Side-chain substitutions in a minibinder against a MoaD family protein

The target is a MoaD family protein from Eubacteriales, possibly a single domain of it. Members of this family are typically small, ubiquitin-like sulfur carriers.

Target sequence: MRNSRSWVCKMPRGGWLGMMGLNEGKDSMVTISVVFQGNYRLLTGQGRVEIQLPQGSSVNDLIAYLADRYGGDLRDQLIDPGTGKVWSLMALAVNGKILNSVEKFSLILKTGDEVLFLPPALGG

The site includes the target's Q37 to L42, the strand and loop from A93 to N100, and the C-terminal stretch around P119 and A121. The 66-residue binder meets it with two helices and the loop between them.

Starting binder: SAEELLEMFREDSRTFFRLIKRAIRDYLNGEDEDPAYNFSPEEILYLIRQHEAYEKSVMRKVKKLQ

Folding the sequences together gives this model.
């Protein structure tokens, strides 16, 4: 019944997939909890902050947002000015698990995710 | 204050080693199927060395404040 289904594409509420674009507008934002340790806490003035990002945002997008929001010394701790990319030695945890390399920062975030910024091994 | 800096480091260190213990447990048990979280022993040692550098930085600042 549903395999060739215009009905699947048009179904009313009550157990169907969000096959219509209507849900994208309502669920367009995700809320991320960010935890700052070490010098990050000093640079932001906060130990924890809630951040809203568009649905589909990655860890990289979160870092870009934080660099823009706090600017200055936080941006320098997050972004290599020579490459415009996240420092290759950055360490952070998502939901209590450390990401093993910056190449994994394309991970997509969802509401309720917690991202903890571990203190860098800075020369500072 | 030196006391505040030490307490911040202790809290950060407790959290760090909890995360490291989880990573080691998952590696030894073969339970971490997601490549983003799959650590080699060398990567774990790198993270520990980074935390040691953080400790040294904190201790240097504490010494200057005392």
């Amino acid at each position: 019944m549903r395999n060739s289904r215009s009905w699947v594409c048009k179904m009313p509420r009550g157990g169907w997939l969000g096959m219509m674009g209507l849900n994208e507008g309502k669920d367009s934002m995700v809320t991320i909890s960010v935890v700052f340790q070490g010098n990050y806490r000093l640079l932001t003035g906060q130990g924890r902050v809630e951040i809203q990002l568009p649905q589909g945002s990655s860890v990289n997008d979160l870092i870009a947002y934080l660099a823009d929001r706090y600017g200055g010394d936080l941006r320098d701790q997050l972004i290599d000015p020579g490459t415009g990319k996240v420092w290759s030695l950055m360490a952070l945890a998502v939901n209590g698990k450390i990401l093993n390399s910056v190449e994994k920062f394309s991970l997509i975030l969802k509401t309720g995710d917690e991202v903890l910024f571990l203190p860098p091994a800075l020369g500072g | 204050s030196a006391e505040e800096l030490l307490e911040m480091f202790r809290e950060d260190s407790r959290t760090f080693f909890r995360l490291i213990k989880r990573a080691i447990r998952d590696y030894l048990n073969g339970e971490d199927e997601d490549p983003a979280y799959n650590f080699s022993p060398e990567e774990i040692l790198y993270l520990i060395r980074q935390h040691e550098a953080y400790e040294k930085s904190v201790m240097r600042k504490v010494k200057k404040l005392q």

All structures and binding effects described here are computed, not measured. Each variant is compared with the baseline, the best design so far. Substituted positions always belong to the binder, and the residues they contact belong to the target.

The first variant combines L19→W in helix 1 with L47→E in helix 2. Both leucines pack against target I98, and L19 also meets G96. It comes out far behind in the prediction, with no reliable binding pose. Extra bulk or a charge beside the greasy I98 could each be responsible.

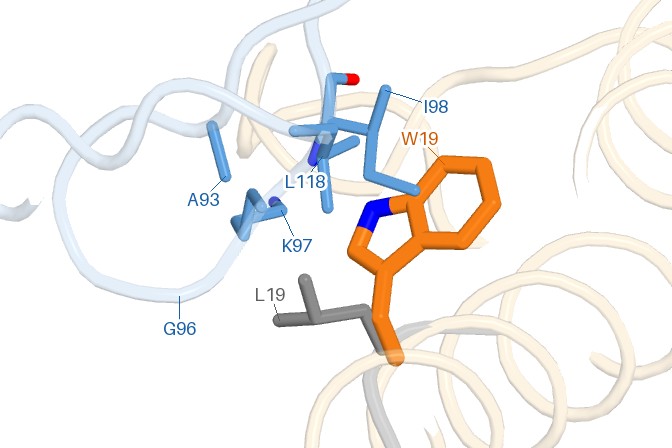
L19→W overlaid on the baseline pose near target G96 and I98, with the old side chain gray, the new one orange and target residues blue. Only one of the repeated predictions is pictured each time, with dashes for its possible hydrogen bonds; some don't hold up in repeat predictions, and the text doesn't count them.

Next are R22→Q and D26→Y in helix 1. R22 hydrogen-bonds to the target backbone at N95 and G96 and lies against K97 despite their like charges, while D26 grazes K97. The prediction puts this far behind, again without a trustworthy pose. Glutamine may be too short to replace those bonds, though the tyrosine could also interfere.

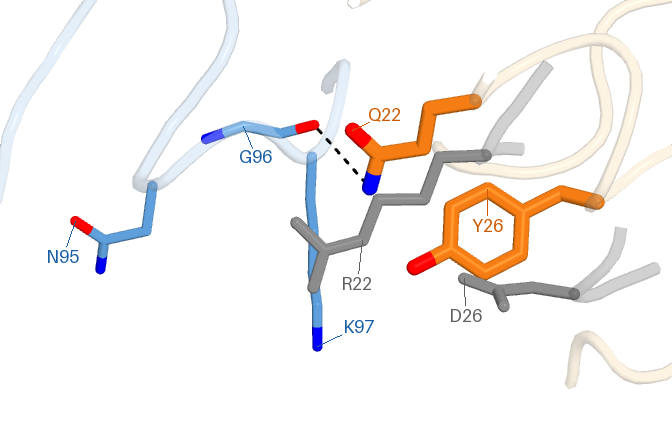
R22→Q and D26→Y with target N95, G96 and K97.

D12→A comes with A53→F. In helix 1, D12 packs on Q37, hydrogen-bonds to the G38 backbone and forms a salt bridge with R41; in helix 2, A53 brushes A121. This pair comes out behind in the prediction. A12 only skims the target and F53 finds no stable partner, so losing the aspartate's polar bonds is a plausible cost.

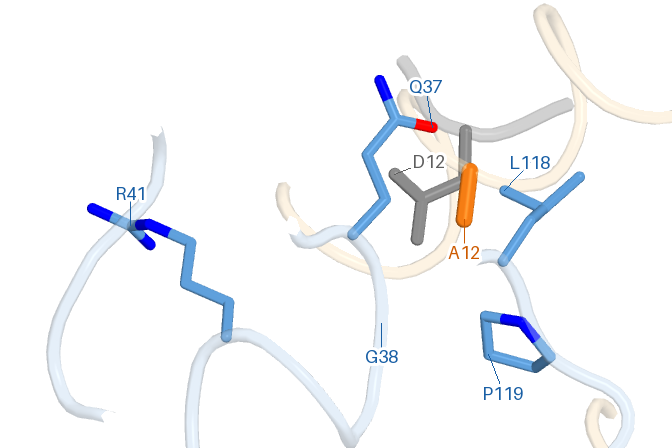
D12→A with target Q37, G38 and R41.

Y37→M changes a loop residue lying across K97, I98 and L99, and R60→K one with no lasting contact. The variant falls behind in the prediction. M37 misses I98, and binder P35 loses its backbone hydrogen bond to N100, suggesting that the ring helps seat the loop.

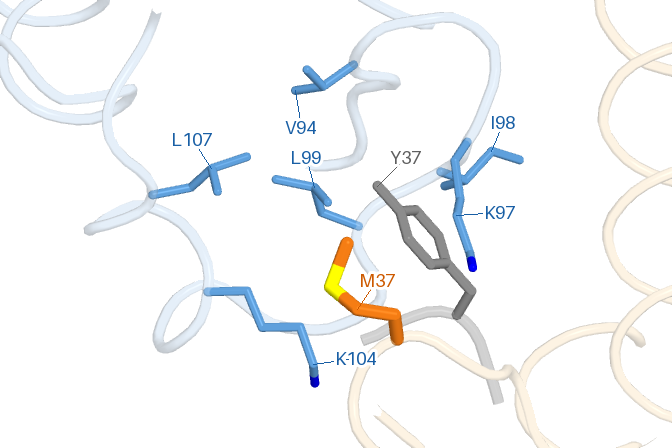
Y37→M with target K97, I98 and L99.

D26→N and A36→Y follow. D26 is at the fringe of K97, while loop residue A36 packs on K104 and makes a backbone-to-backbone hydrogen bond with N100. In the prediction they land far behind. No dependable pose emerges, so crowding by the tyrosine is only a guess.

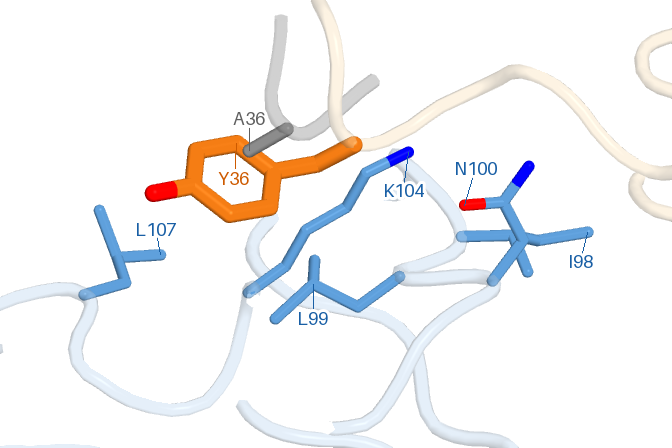
A36→Y with target L99, N100 and K104.

E43→L and K61→R alter helix 2, where E43 just reaches N100 and K61 just reaches G124. This variant comes out ahead in the prediction and becomes the baseline. L43 packs on N100, while R61 has no persistent contact. Elsewhere, binder M8 gains L42 and E11 takes over the R41 salt bridge from D12, while D32 loses K97 and F39 loses I98. Leucine may suit a partly covered spot better than a charge, but neither substitution is tested alone.

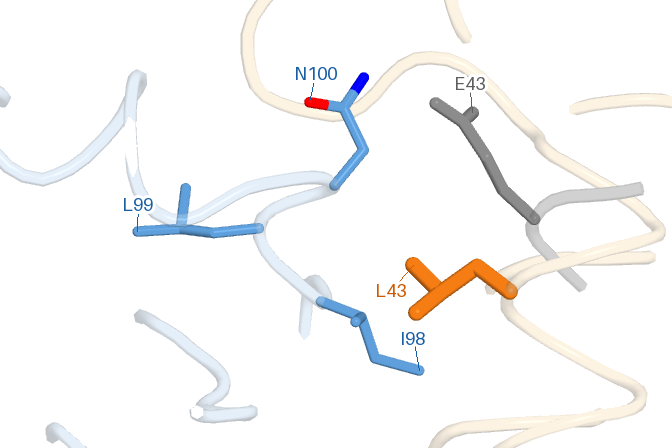
E43→L with target I98, L99 and N100.

M8→W replaces a helix 1 residue packed on R41 and L42, and Y37→I replaces the ring over K97 to L99. The prediction places the pair behind. W8 keeps the same partners, but I37 hardly reaches the target, and binder P35 and A36 lose their backbone bonds to N100. A short, branched side chain may support this loop poorly.

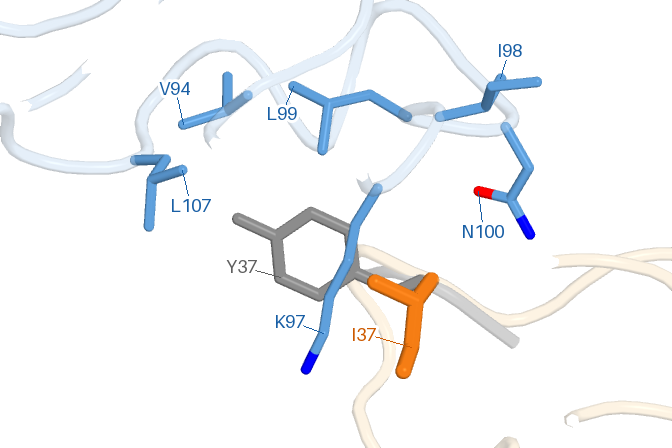
Y37→I with target K97, I98, L99 and N100.

A36→K is paired with L47→E, changing the alanine beside N100 and K104 and the leucine on I98. The result is behind the baseline in the prediction. K36 contacts E103 and E47 hydrogen-bonds to N100, but the original contacts of both positions go, along with P35's backbone bond. The new polar partners apparently do not compensate.

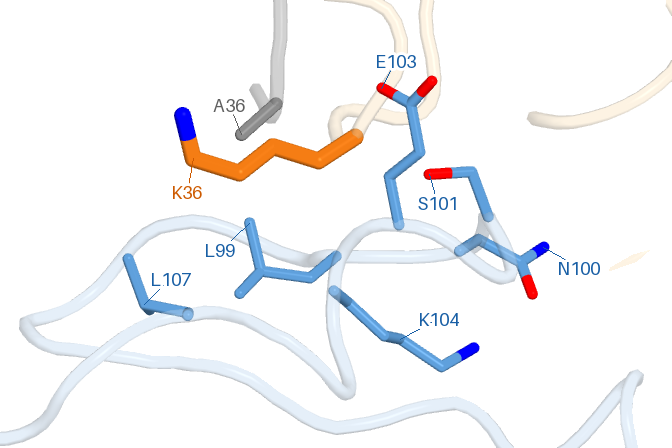
A36→K with target N100, E103 and K104.

E31→D and F39→L change loop residues that have no consistent target contact in this baseline. Together they come out ahead in the prediction, and both are carried forward. D31 stays off the target, while L39 packs on I98 and N100. Leucine may fit there more easily than a rigid ring, although an indirect effect of D31 remains possible.

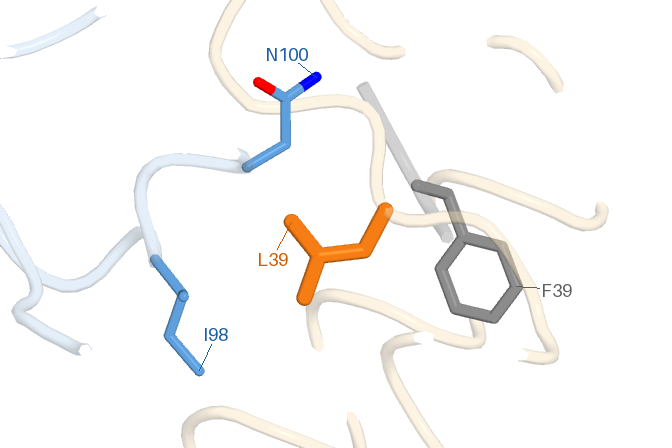
F39→L with target I98 and N100.

Y27→L alters a helix 1 residue away from the target, and A53→E an alanine now resting on A121. This variant ends up behind in the prediction. E53 scarcely meets A121 and binder Q50 loses it, though Y54 and S57 pick up L122. A charge may suit this small nonpolar patch poorly, or Y27 may matter to the binder's fold.

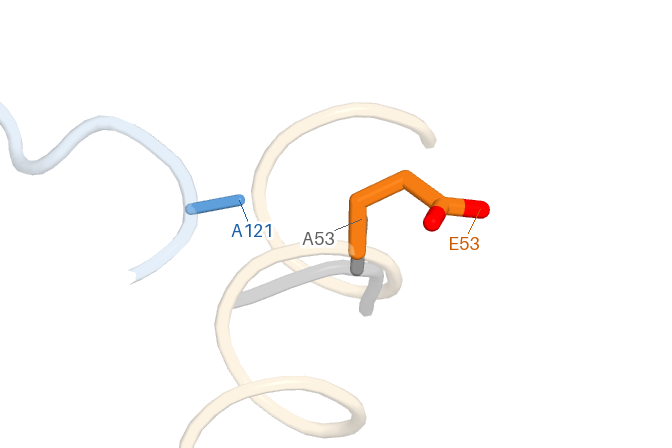
A53→E with target A121.

In helix 1, L5→V shortens a side chain packed on L42, and D12→L replaces the one bonded to the G38 backbone. The prediction leaves them far behind. V5 loses its contact, and L12 packs on Q37 and P119 but cannot make the side-chain hydrogen bond. As with alanine, nonpolar contact seems a poor trade for that bond.

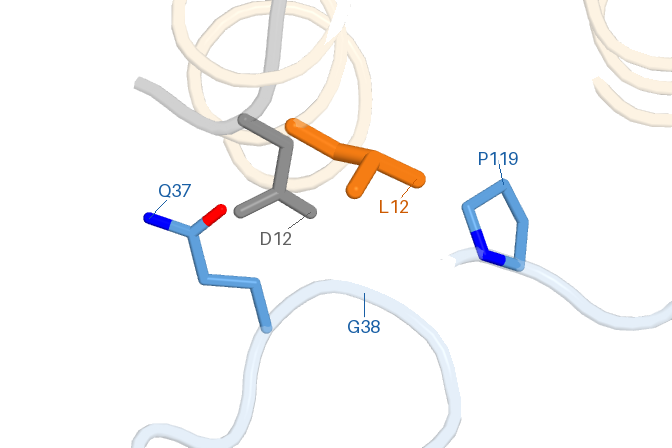
D12→L with target Q37, G38 and P119.

Q50→W and Y54→H sit in helix 2, where Q50 packs on A121 and Y54 on G38 and P119. They come out well behind in the prediction, a large drop. W50 adds packing and a backbone hydrogen bond at P120, but H54 keeps only P119, and binder L5 and M8 lose L42 and G38 respectively. The new shapes may unsettle both helices.

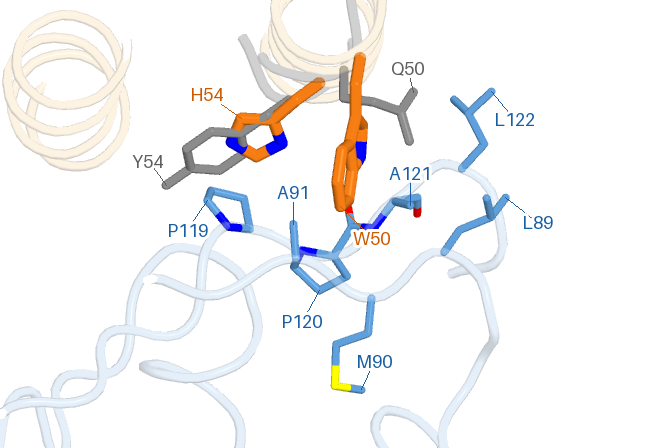
Q50→W and Y54→H with target P119, P120 and A121.

A36→P and Q50→A change the residue bonded to N100's backbone and the glutamine on A121. Here the variant comes out far behind in the prediction. P36 still touches K104 and A50 still touches A121, but the backbone bond is gone, as expected because proline has no amide hydrogen. Binder L5 and M8 also leave L42, so the cost may extend beyond the loop.

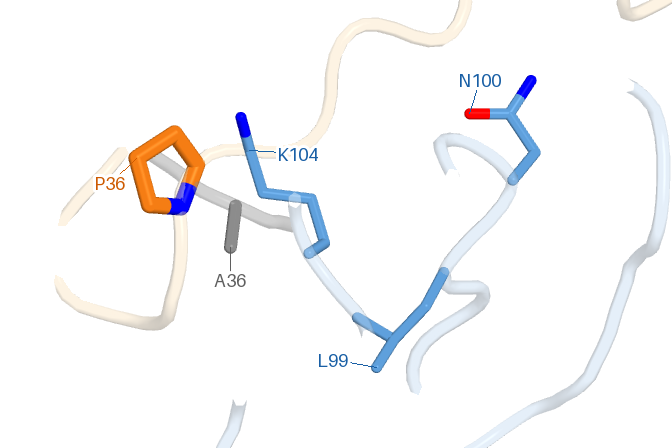
A36→P with target L99, N100 and K104.

T15→E and R61→I involve marginal contacts: T15, in helix 1, with Q37 and L116, and R61 with N39, L42 and G124. The variant comes out about level in the prediction, and the baseline stays. E15 packs on L116, I61 is free of the target, and binder L5 loses L42. These positions may be tolerant, or the changes may cancel.

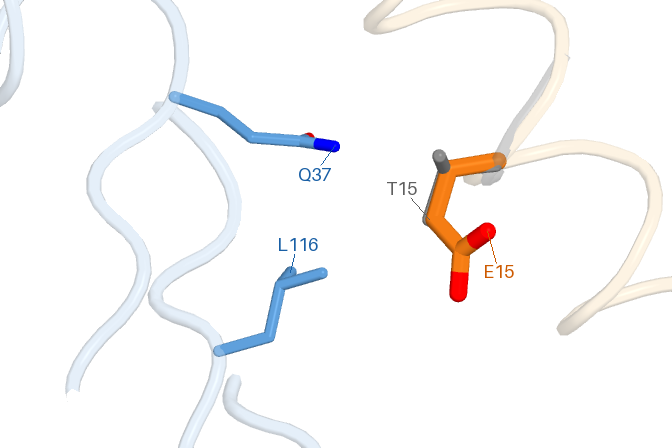
T15→E with target Q37 and L116.

L39→A trims the leucine on I98 and N100, while R61→S shortens the peripheral arginine. The prediction has this pair far behind. A39 merely brushes N100, S61 makes no lasting contact, and several helix 1 contacts with R41 and L42 disappear. Alanine probably leaves a gap beside I98, though its effect is not isolated.

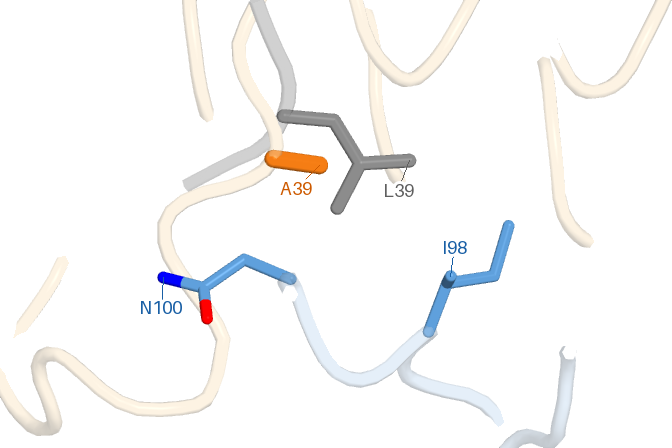
L39→A with target I98 and N100.

L19→Y replaces the leucine against A93, G96 and I98, and Y37→M again replaces the ring over K97 to L99. This combination finishes far behind in the prediction. Y19 keeps its partners and adds L116, but M37 misses I98, and the P35 and A36 bonds to N100 vanish. The drop exceeds that of the earlier M37 variant, hinting that bulk at 19 hurts, though the baselines differ.

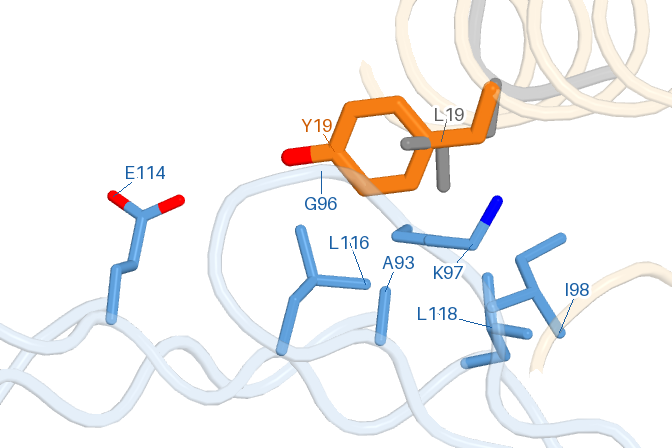
L19→Y with target A93, G96, I98 and L116.

M8→Y comes with Y37→I. M8 now covers G38, R41 and L42, and Y37 still spans K97 to L99. The pair comes out behind in the prediction. Y8 retains only R41, I37 only K97, and binder A36 loses its bond to N100. Reduced packing at either position could explain it.

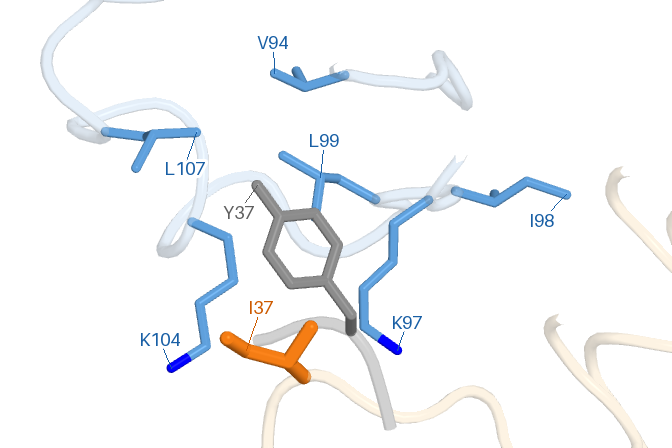
Y37→I with target K97, I98 and L99.

A36→E and R61→I change the alanine beside N100 and K104 and the arginine at the interface's edge. In the prediction, the variant comes out behind. E36 touches K104 without a salt bridge and still bonds to N100 through the backbone, but P35's bond is lost, and I61 has no stable contact. Since I61 also appears in the level variant, a disturbed loop is the likelier reason.

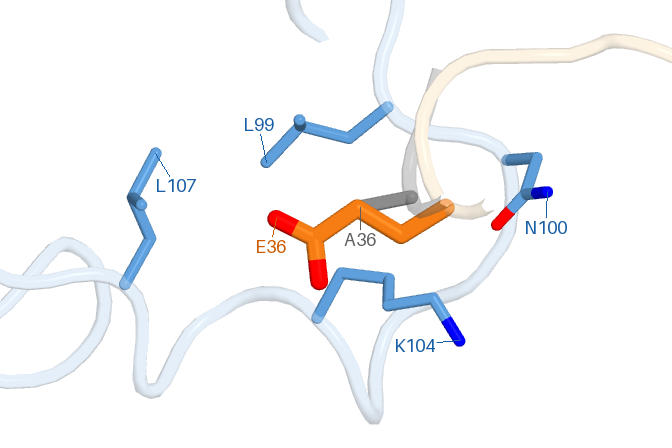
A36→E with target N100 and K104.

The best design overall carries E31→D, F39→L, E43→L and K61→R. It comes out far ahead of the start in the prediction, with a confidently modelled interface.

Final binder: SAEELLEMFREDSRTFFRLIKRAIRDYLNGDDEDPAYNLSPELILYLIRQHEAYEKSVMRRVKKLQ

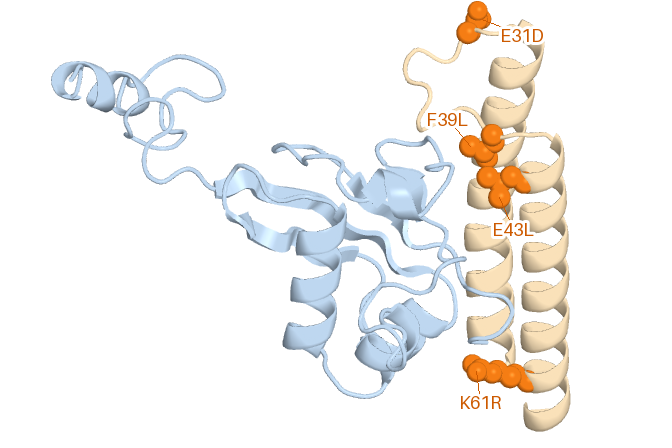
The final complex, with the target pale blue, the binder pale orange and side chains that differ from the start as orange spheres.

Because the substitutions come in pairs, preferences at single positions are inferences. The predictions favor a binder that covers target I98 and N100 with leucines at 19, 39, 43 and 47, while its loop hydrogen-bonds to N100 through the backbone of P35, A36 and N38. That loop does best with a small alanine at 36 and a tyrosine at 37 lying across K97 to L99.

Around this center, they favor R22 and D12 bonding to the target backbone at G96 and G38, M8 against R41 and L42, and Y54 over G38 and P119. Q50 and A53 cover A121, while E11 and D32 pair with R41 and K97. They disfavor aromatic bulk at 8 or 19, a nonpolar residue at 12, alanine at 39, a charge at 47, and replacing A36 or Y37. Extra contacts seem to count for little in the predictions when they come at the expense of the loop's hold on N100.